The starting design is a nanobody that sits against the FKBP-type domain of mouse peptidyl-prolyl cis-trans isomerase FKBP10, with CDR3 reaching into a hydrophobic pocket and the other loops on the surface around it.

Target sequence: GDFVRYHYNGTFEDGKKFDSSYDRSTLVAIVVGVGRLITGMDRGLMGMCVNERRRLIVPPHLGYGSIGVAGLIPPDATLYFDVVLLDVW

Starting nanobody: QVQLQESGGGLVQPGGSLRLSCAASGFKLSGYLVSWVRQAPGEGREWVSSITRYDGDTYYADSVKGRFTIARDNVKNTLYLLMDSLKSDDTAVYYCARFDFLERRFTSWGQGTQVTVSS

A model of the two together, with the target as the first chain:
């Protein structure tokens, strides 16, 4: 239920980037633990300390599953997130 | 405020061409996945095309491959859809929409632009 602000880079298993908050010049700010985020990220942010860095490995069942995203995230993809937590409220 | 504004739709005969534009404001297109999605009368929304953020790779629904071309101009902050060889089945409202990878959904949509292909 905490409100957090963080930065992240998202990559596929081969290291190819699919998303990044750094490219947007804005922090991601959201309430965690309430199901708004993909499960792997929601769980991975729980318990982080301010200024902590984590590499989250999000298996398909905690991410996009067997469906993926047409044209971008293949079915059954494992996603890797490098996360820096900046604030907890 | 995040806004997406589509334009360029209209009435066209089969075999004709149109160029759609999507002007983005309140965010930079280079920082997000922004896609074309269409909705025909009485039907659900159908993904049409995407262009990747980093490599510029393009992807198309099978129904439009070889006929539609997506392009992005990061200087003008505008996404384009060049539609050639239009068919009556292409009749729909065309939206540009911004995808959020963490929420796993399109979170911002334009108002749409109507494309009508009538014989």
């Amino acid at each position: 239920g905490d409100f957090v602000r963080y930065h992240y880079n998202g990559t596929f298993e081969d290291g190819k980037k699919f998303d990044s908050s750094y490219d947007r010049s804005t922090l991601v700010a959201i309430v965690v633990g309430v199901g708004r985020l993909i499960t792997g990220m929601d769980r991975g942010l729980m318990g982080m300390c301010v200024n902590e860095r984590r590499r989250l490995i999000v298996p398909p069942h905690l991410g996009y599953g067997s469906i993926g995203v047409a044209g971008l995230i293949p079915p059954d993809a494992t996603l890797y997130f490098d996360v820096v937590l900046l604030d907890v409220w | 405020q995040v806004q997406l504004q589509e334009s360029g739709g209209g009435l066209v005969q089969p075999g004709g061409s149109l160029r759609l534009s999507c002007a983005a404001s309140g965010f930079k297109l280079s920082g997000y996945l922004v896609s074309w999605v269409r909705q025909a009368p009485g039907e659900g929304r159908e993904w049409v095309s995407s262009i990747t953020r980093y490599d510029g790779d393009t992807y198309y629904a099978d129904s439009v491959k070889g006929r539609f071309t997506i392009a992005r101009d990061n200087v003008k902050n505008t996404l384009y859809l060049l539609m050639d060889s239009l068919k009556s089945d292409d009749t729909a409202v065309y939206y540009c929409a911004r995808f959020d990878f963490l929420e796993r959904r399109f979170t911002s949509w334009g108002q749409g632009t109507q494309v009508t292909v009538s014989s």

All structures and effects here are computed, not measured: each outcome reflects how a model rates a predicted interface. Residues are numbered sequentially along each chain, not by an antibody scheme.

In CDR3, Leu102 lies among the target's Tyr6, Tyr8, Met41 and Phe81, while Phe101 rests against its Phe18, Asp19, Leu72 and Ile73. In CDR2, Arg53 and Tyr54 cover the target's stretch from Lys17 to Asp23, and Asp55 and Asp57 pair with its Lys16. CDR1 meets target Arg24 and Leu72, and the framework's Trp47 touches target Ala70. This is our first working design.

Round 1 tries Y54S+D55Q+L102R, and the variant ranks lower. The model cannot place it reliably, so we can reason only from the old contacts. The mutations remove an aromatic ring, neutralize a partner of target Lys16 and put a charge where leucine filled the pocket. Burying a charge is usually costly, but any of the three could be responsible.

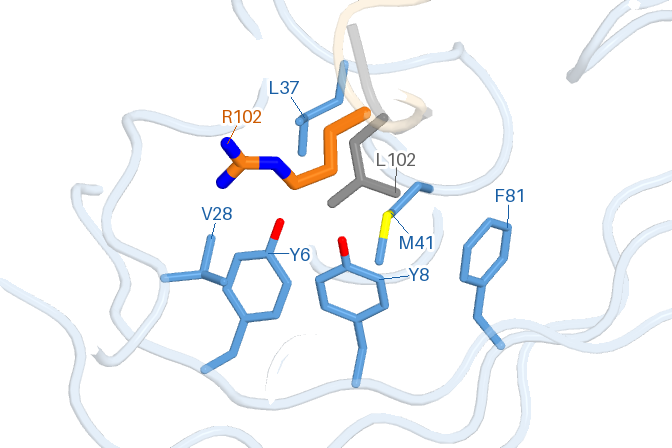
L102R near target Tyr6, Tyr8, Met41 and Phe81, with the old side chain in gray, the new one in orange and target residues in blue. These views use one predicted model apiece and draw its polar contacts as dashes; the text follows the consensus of the predictions, so the two can differ.

In round 2, R104A is predicted to strengthen binding. The CDR3 arginine lay against target Ile38 and Tyr64 and hydrogen-bonded to the backbone of Gly63; alanine keeps only the Tyr64 contact. Perhaps fitting a long, charged side chain here costs more than its contacts return. R104A enters the working design.

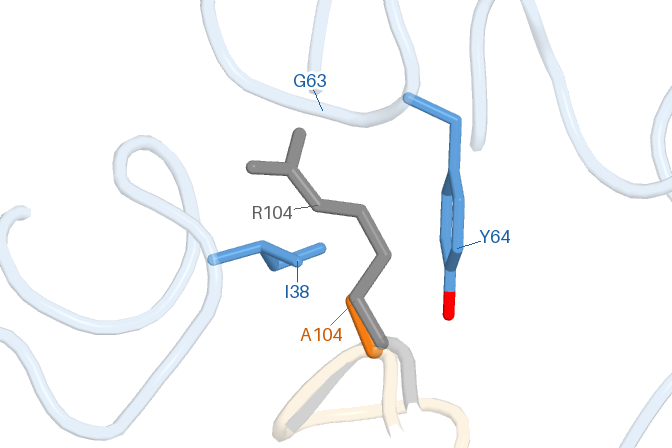
R104A beside target Ile38, Gly63 and Tyr64.

Round 3 combines Y54Q+D55E+F101K, and predicted affinity is far lower. No dependable pose emerges. The binder's Tyr54 and Phe101 both covered target Phe18 and Asp19, so exchanging these rings for flexible polar chains plausibly strips that patch of its packing, though the individual effects cannot be separated.

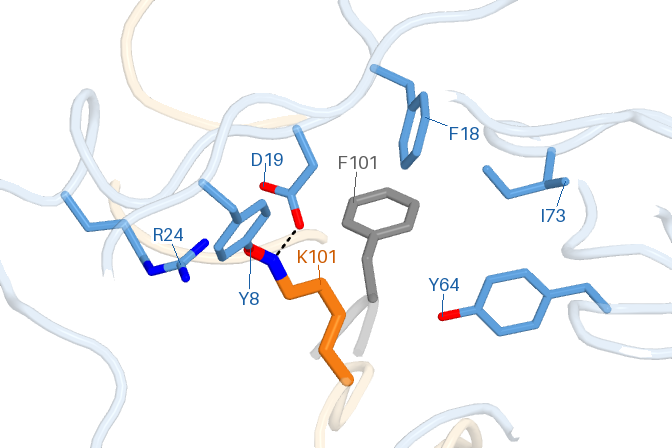
F101K among target Phe18, Asp19, Tyr64 and Ile73.

With Y54W alone, in round 4, the nanobody is less likely to bind, by the model. Tyrosine hydrogen-bonded to target Asp23 and the backbone of Ser20. Tryptophan is bulkier and has no hydroxyl, which may matter in this background, but its placement is too uncertain to tell.

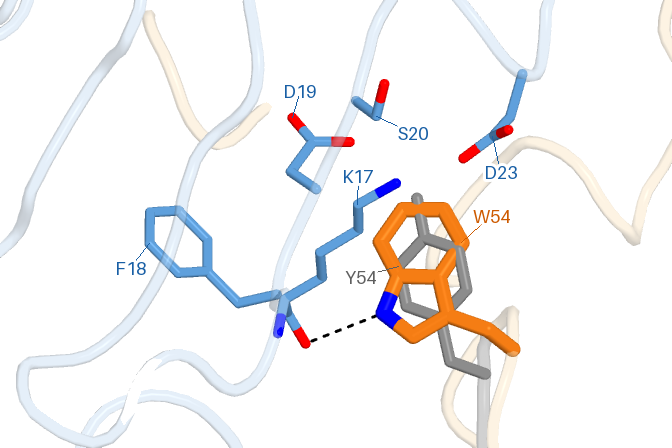
Y54W with target Lys17, Phe18, Asp19, Ser20 and Asp23.

Round 5, Y54T+L102I+A104Y, ranks far lower and gives no trustworthy structure. It takes the ring from position 54, moves the branch point of the pocket residue and restores bulk at 104, next to target Tyr64. Each is a possible cause, and none is kept.

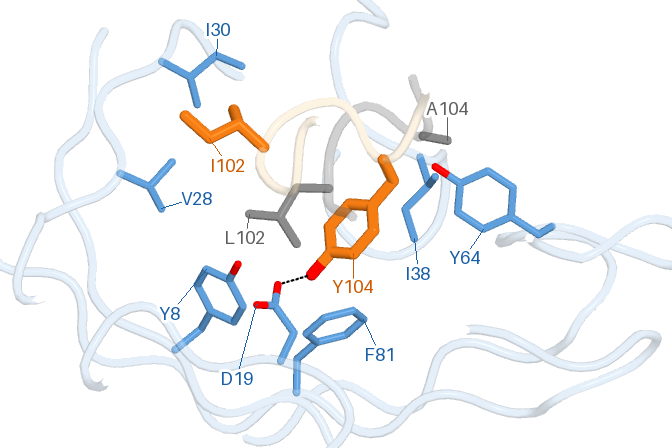
L102I and A104Y with target Tyr8, Ile38, Tyr64 and Phe81.

In round 6, E103M leaves predicted affinity about the same. The CDR3 glutamate touched target Ile30 and formed a salt bridge with Arg36. Methionine simply leans on Arg36, and the binder's Arg105 no longer sits near that like charge. Lost attraction and relieved repulsion may cancel. The working design keeps Glu103.

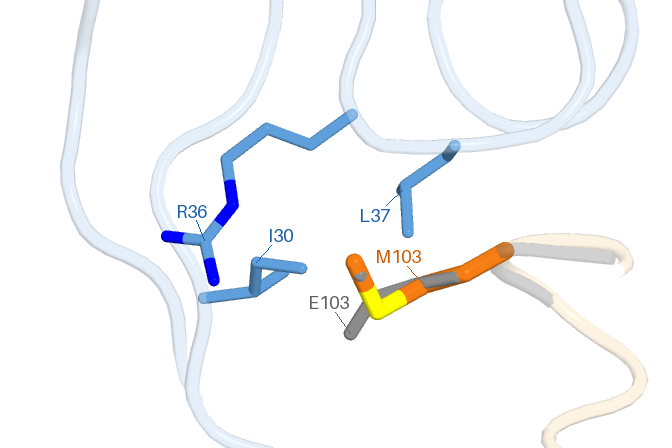
E103M near target Ile30, Arg36 and Leu37.

Round 7 introduces Y54D, which is predicted to weaken binding. The model does not settle on a pose, but chemistry offers a likely reason: aspartate gives up the ring's broad surface and brings a negative charge toward target Asp19 and Asp23.

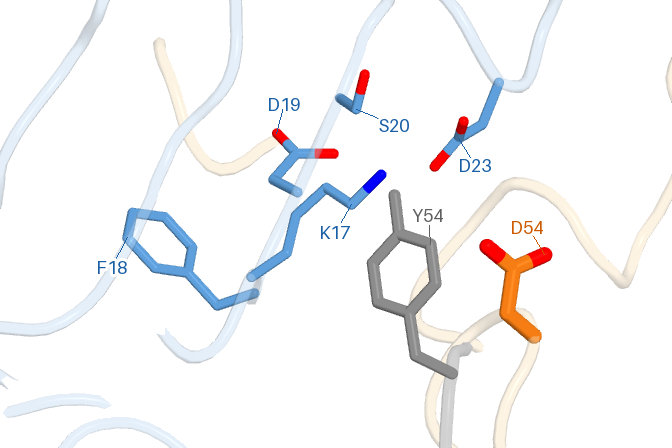
Y54D alongside target Phe18, Asp19, Ser20 and Asp23.

R53A, in round 8, ranks lower. The binder's arginine formed salt bridges with target Asp19 and Asp23 and a hydrogen bond to the Ser20 backbone. The variant's contacts are unresolved, but a methyl group can supply none of these. The acidic patch seems to reward a positive charge, even with target Arg24 close by.

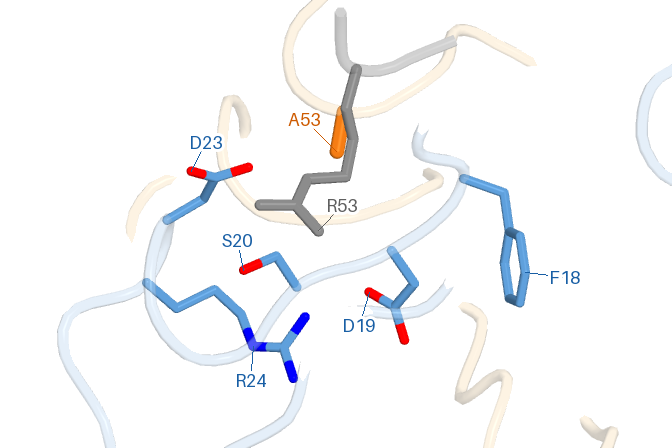
R53A with target Asp19, Ser20, Asp23 and Arg24.

Round 9 brings G31L+L33A+Y54W, and predicted affinity is far higher. In CDR1, Leu31 keeps glycine's backbone hydrogen bond to target Arg24 and adds packing against Asp23 and Arg24, while Ala33 largely withdraws from target Leu72. Trp54 lies along target Lys17 through Ser20, without tyrosine's hydrogen bonds. Elsewhere, the binder's Trp47 gains contact with target Gly71, and its Phe99 with Leu72.

Recall that Y54W alone ranked lower. Either the CDR1 mutations outweigh its cost, or they let the nanobody settle in a way that suits the larger ring. We cannot credit any one mutation, and all three join the working design.

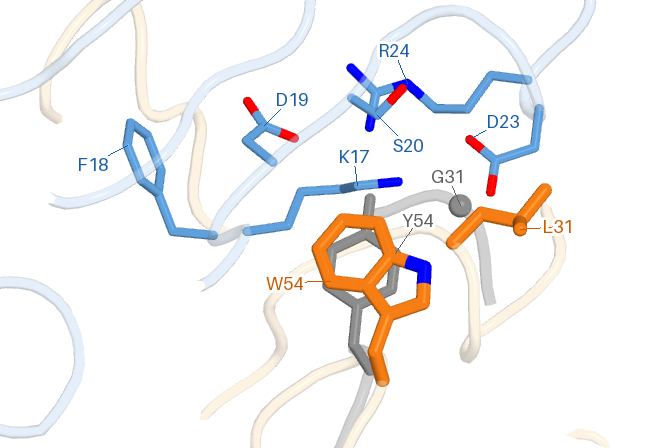
Y54W and G31L against target Lys17 through Ser20, Asp23 and Arg24.

In round 10, A104T makes the design far less likely to bind, by the model. Threonine retains the contact with target Tyr64 and adds one with Ile38, so the contacts alone do not explain the drop. Its branched, polar side chain may fit poorly beside Ile38, whose backbone hydrogen-bonds to that of the binder's Leu102.

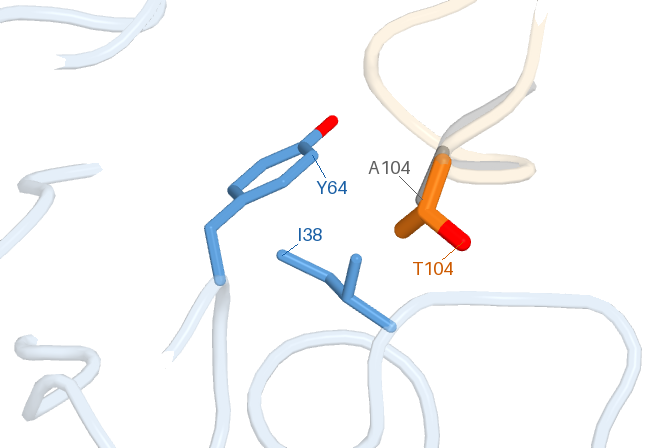
A104T next to target Ile38 and Tyr64.

Round 11 tests R53A+W54G+F99L and is predicted to weaken binding greatly. Positions 53 and 54 lose any consistent hold on the target, and Leu99 keeps target Val69 but not Tyr64 or Leu72. The loss spreads: binder Leu31 lets go of Asp23 and of its hydrogen bond to Arg24, and binder Asp55 parts from Lys16. New contacts from the binder's Ser50 and Tyr59 to the loop around target Leu72 evidently do not compensate.

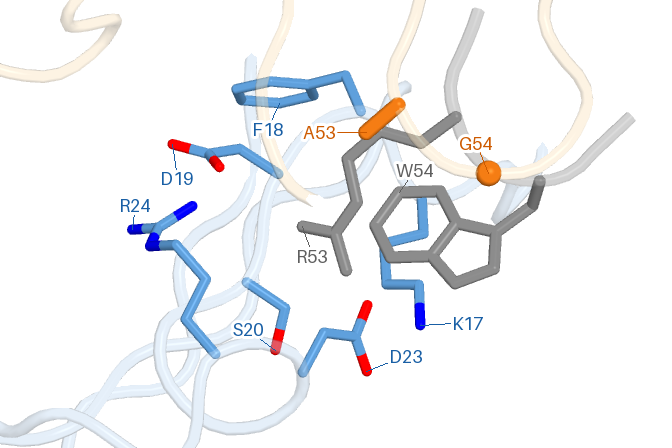
W54G and R53A with target Lys17 through Ser20, Asp23 and Arg24.

Predicted affinity is lower with F101I in round 12. Isoleucine preserves the backbone hydrogen bond to target Tyr64 and most of the packing, but no longer reaches Leu72. The binder's Ala33 now meets that leucine, and its Arg105 comes near target Arg36 again. A flat ring probably fills this space better than a short, branched chain.

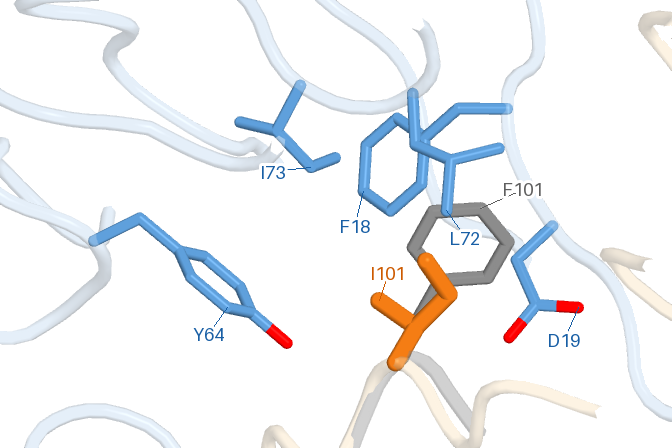
F101I among target Phe18, Asp19, Tyr64, Leu72 and Ile73.

Round 13 changes CDR2 with S50W+D57M+Y59Q and ranks far lower. Trp50 adds target Leu72 to the Gly71 contact that serine made, and Gln59 still meets Gly71. Met57, however, forfeits the salt bridge to target Lys16, and binder Arg105 approaches target Arg36. The missing charge pair is one candidate cause, and crowding by tryptophan is another.

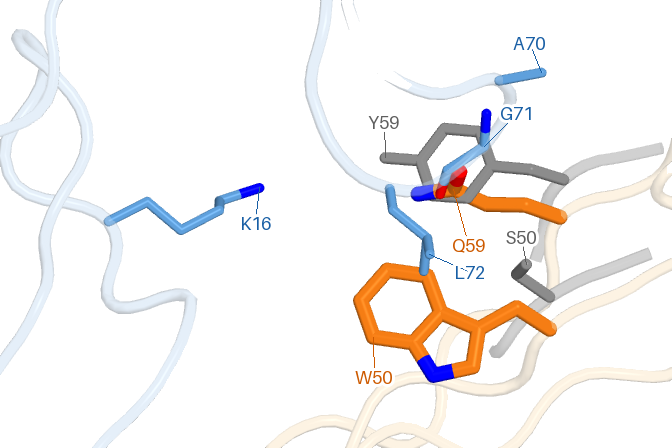
S50W and Y59Q near target Lys16, Ala70, Gly71 and Leu72.

In round 14, W54I is predicted to weaken binding. Where tryptophan spanned target Lys17 through Ser20, isoleucine only grazes Asp23. The neighboring binder Arg53 loses its bonds to Asp19 and Ser20, and Leu31 loses its hydrogen bond to target Arg24, although Tyr32 gains one. This suggests that the ring also helps hold other binder residues in position.

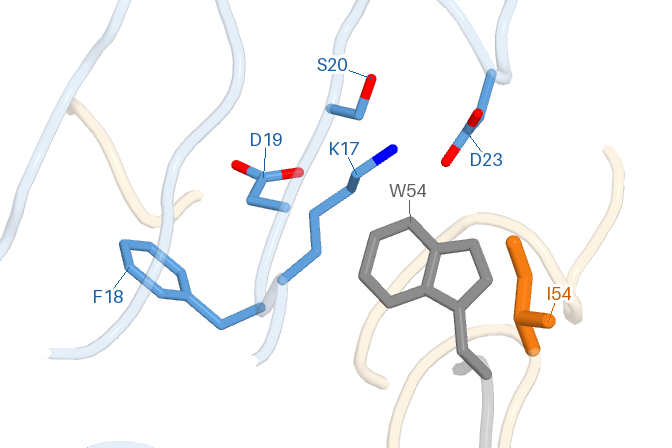
W54I beside target Lys17, Phe18, Asp19, Ser20 and Asp23.

Round 15 tries the reversion A104R, and it ranks lower. Arginine again touches target Ile38 as well as Tyr64. The result agrees with round 2, now in a different background. Size cannot be the whole explanation, since the smaller threonine fared worse still; shape and polarity presumably matter too.

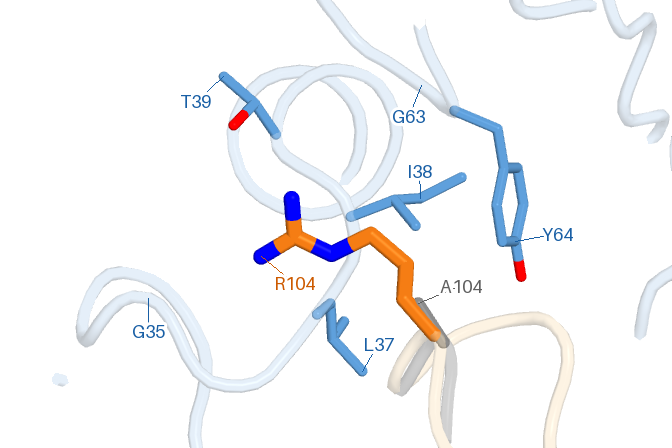
A104R with target Leu37, Ile38, Gly63 and Tyr64.

With A33V+S50G+F99H, in round 16, the nanobody is far less likely to bind, by the model, and its position on the target is uncertain. All three sites faced the target loop from Val69 to Leu72, and Phe99 also met Tyr64. A more polar histidine may suit this greasy surface poorly, but the other mutations could share the blame.

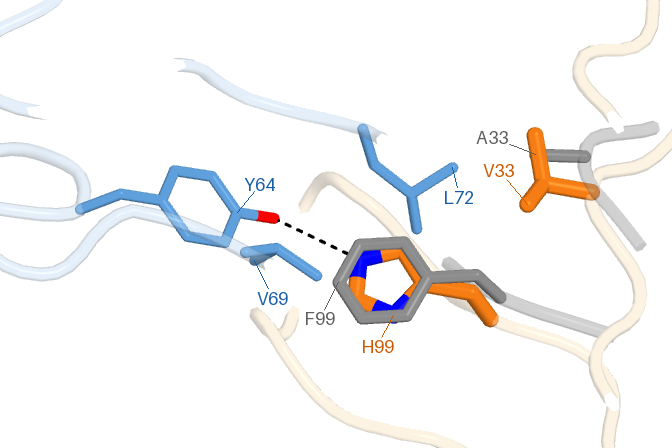
F99H and A33V near target Tyr64, Val69 and Leu72.

Round 17 makes F106Y in CDR3, and predicted affinity is higher. Either ring only brushes target Leu72, so the contacts offer no explanation. The added hydroxyl might favor a useful loop conformation, but that is conjecture. The working design takes on Tyr106.

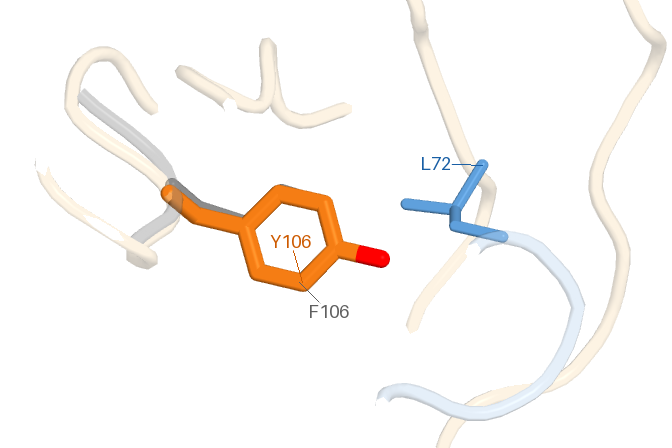
F106Y with target Leu72.

Round 18 returns to E103M, and the ranking is essentially unchanged. This time methionine trades the salt bridge with target Arg36 for contact with Ile30. In both backgrounds tested, then, methionine can apparently stand in for the charge pair, but it brings no gain and Glu103 stays.

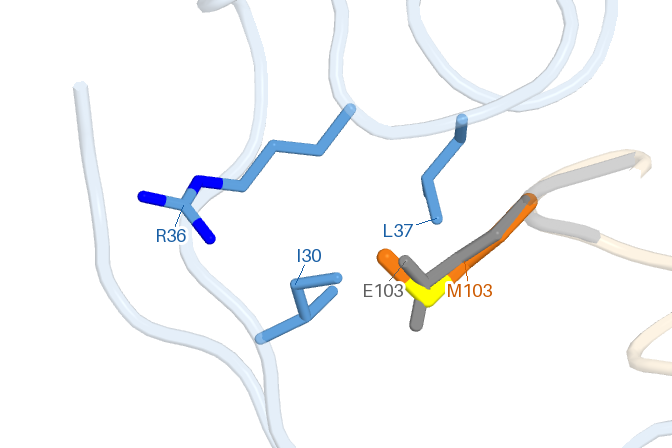
E103M beside target Ile30, Arg36 and Leu37.

The best design overall carries G31L+L33A+Y54W+R104A+F106Y. It ranks far higher than the start, although the model has only moderate confidence in its interface.

Final sequence: QVQLQESGGGLVQPGGSLRLSCAASGFKLSLYAVSWVRQAPGEGREWVSSITRWDGDTYYADSVKGRFTIARDNVKNTLYLLMDSLKSDDTAVYYCARFDFLEARYTSWGQGTQVTVSS

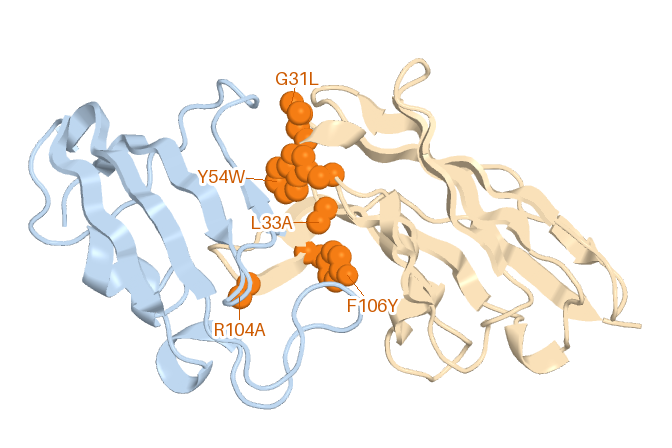
The whole final complex, with the target in pale blue, the binder in pale orange and side chains that differ from the start as orange spheres.

For this target, the predictions favor a hydrophobic CDR3: leucine at binder position 102 in the aromatic pocket, phenylalanine at 101 against target Phe18 and Ile73, and phenylalanine at 99 by target Tyr64 and Leu72. Of these, only 101 was tested alone. Alanine is preferred at binder position 104 and tyrosine at 106, while 103 accepts glutamate or methionine.

Outside the pocket, they favor arginine at binder position 53 facing the target's aspartates, and a broad aromatic at 54, with tryptophan coming out ahead only in the company of Leu31 and Ala33. An acid at 57, opposite target Lys16, also seems worth keeping. They argue against small or acidic residues at 54, against threonine or arginine at 104 and, on the evidence of combined mutations only, against positive charges at 101 and 102.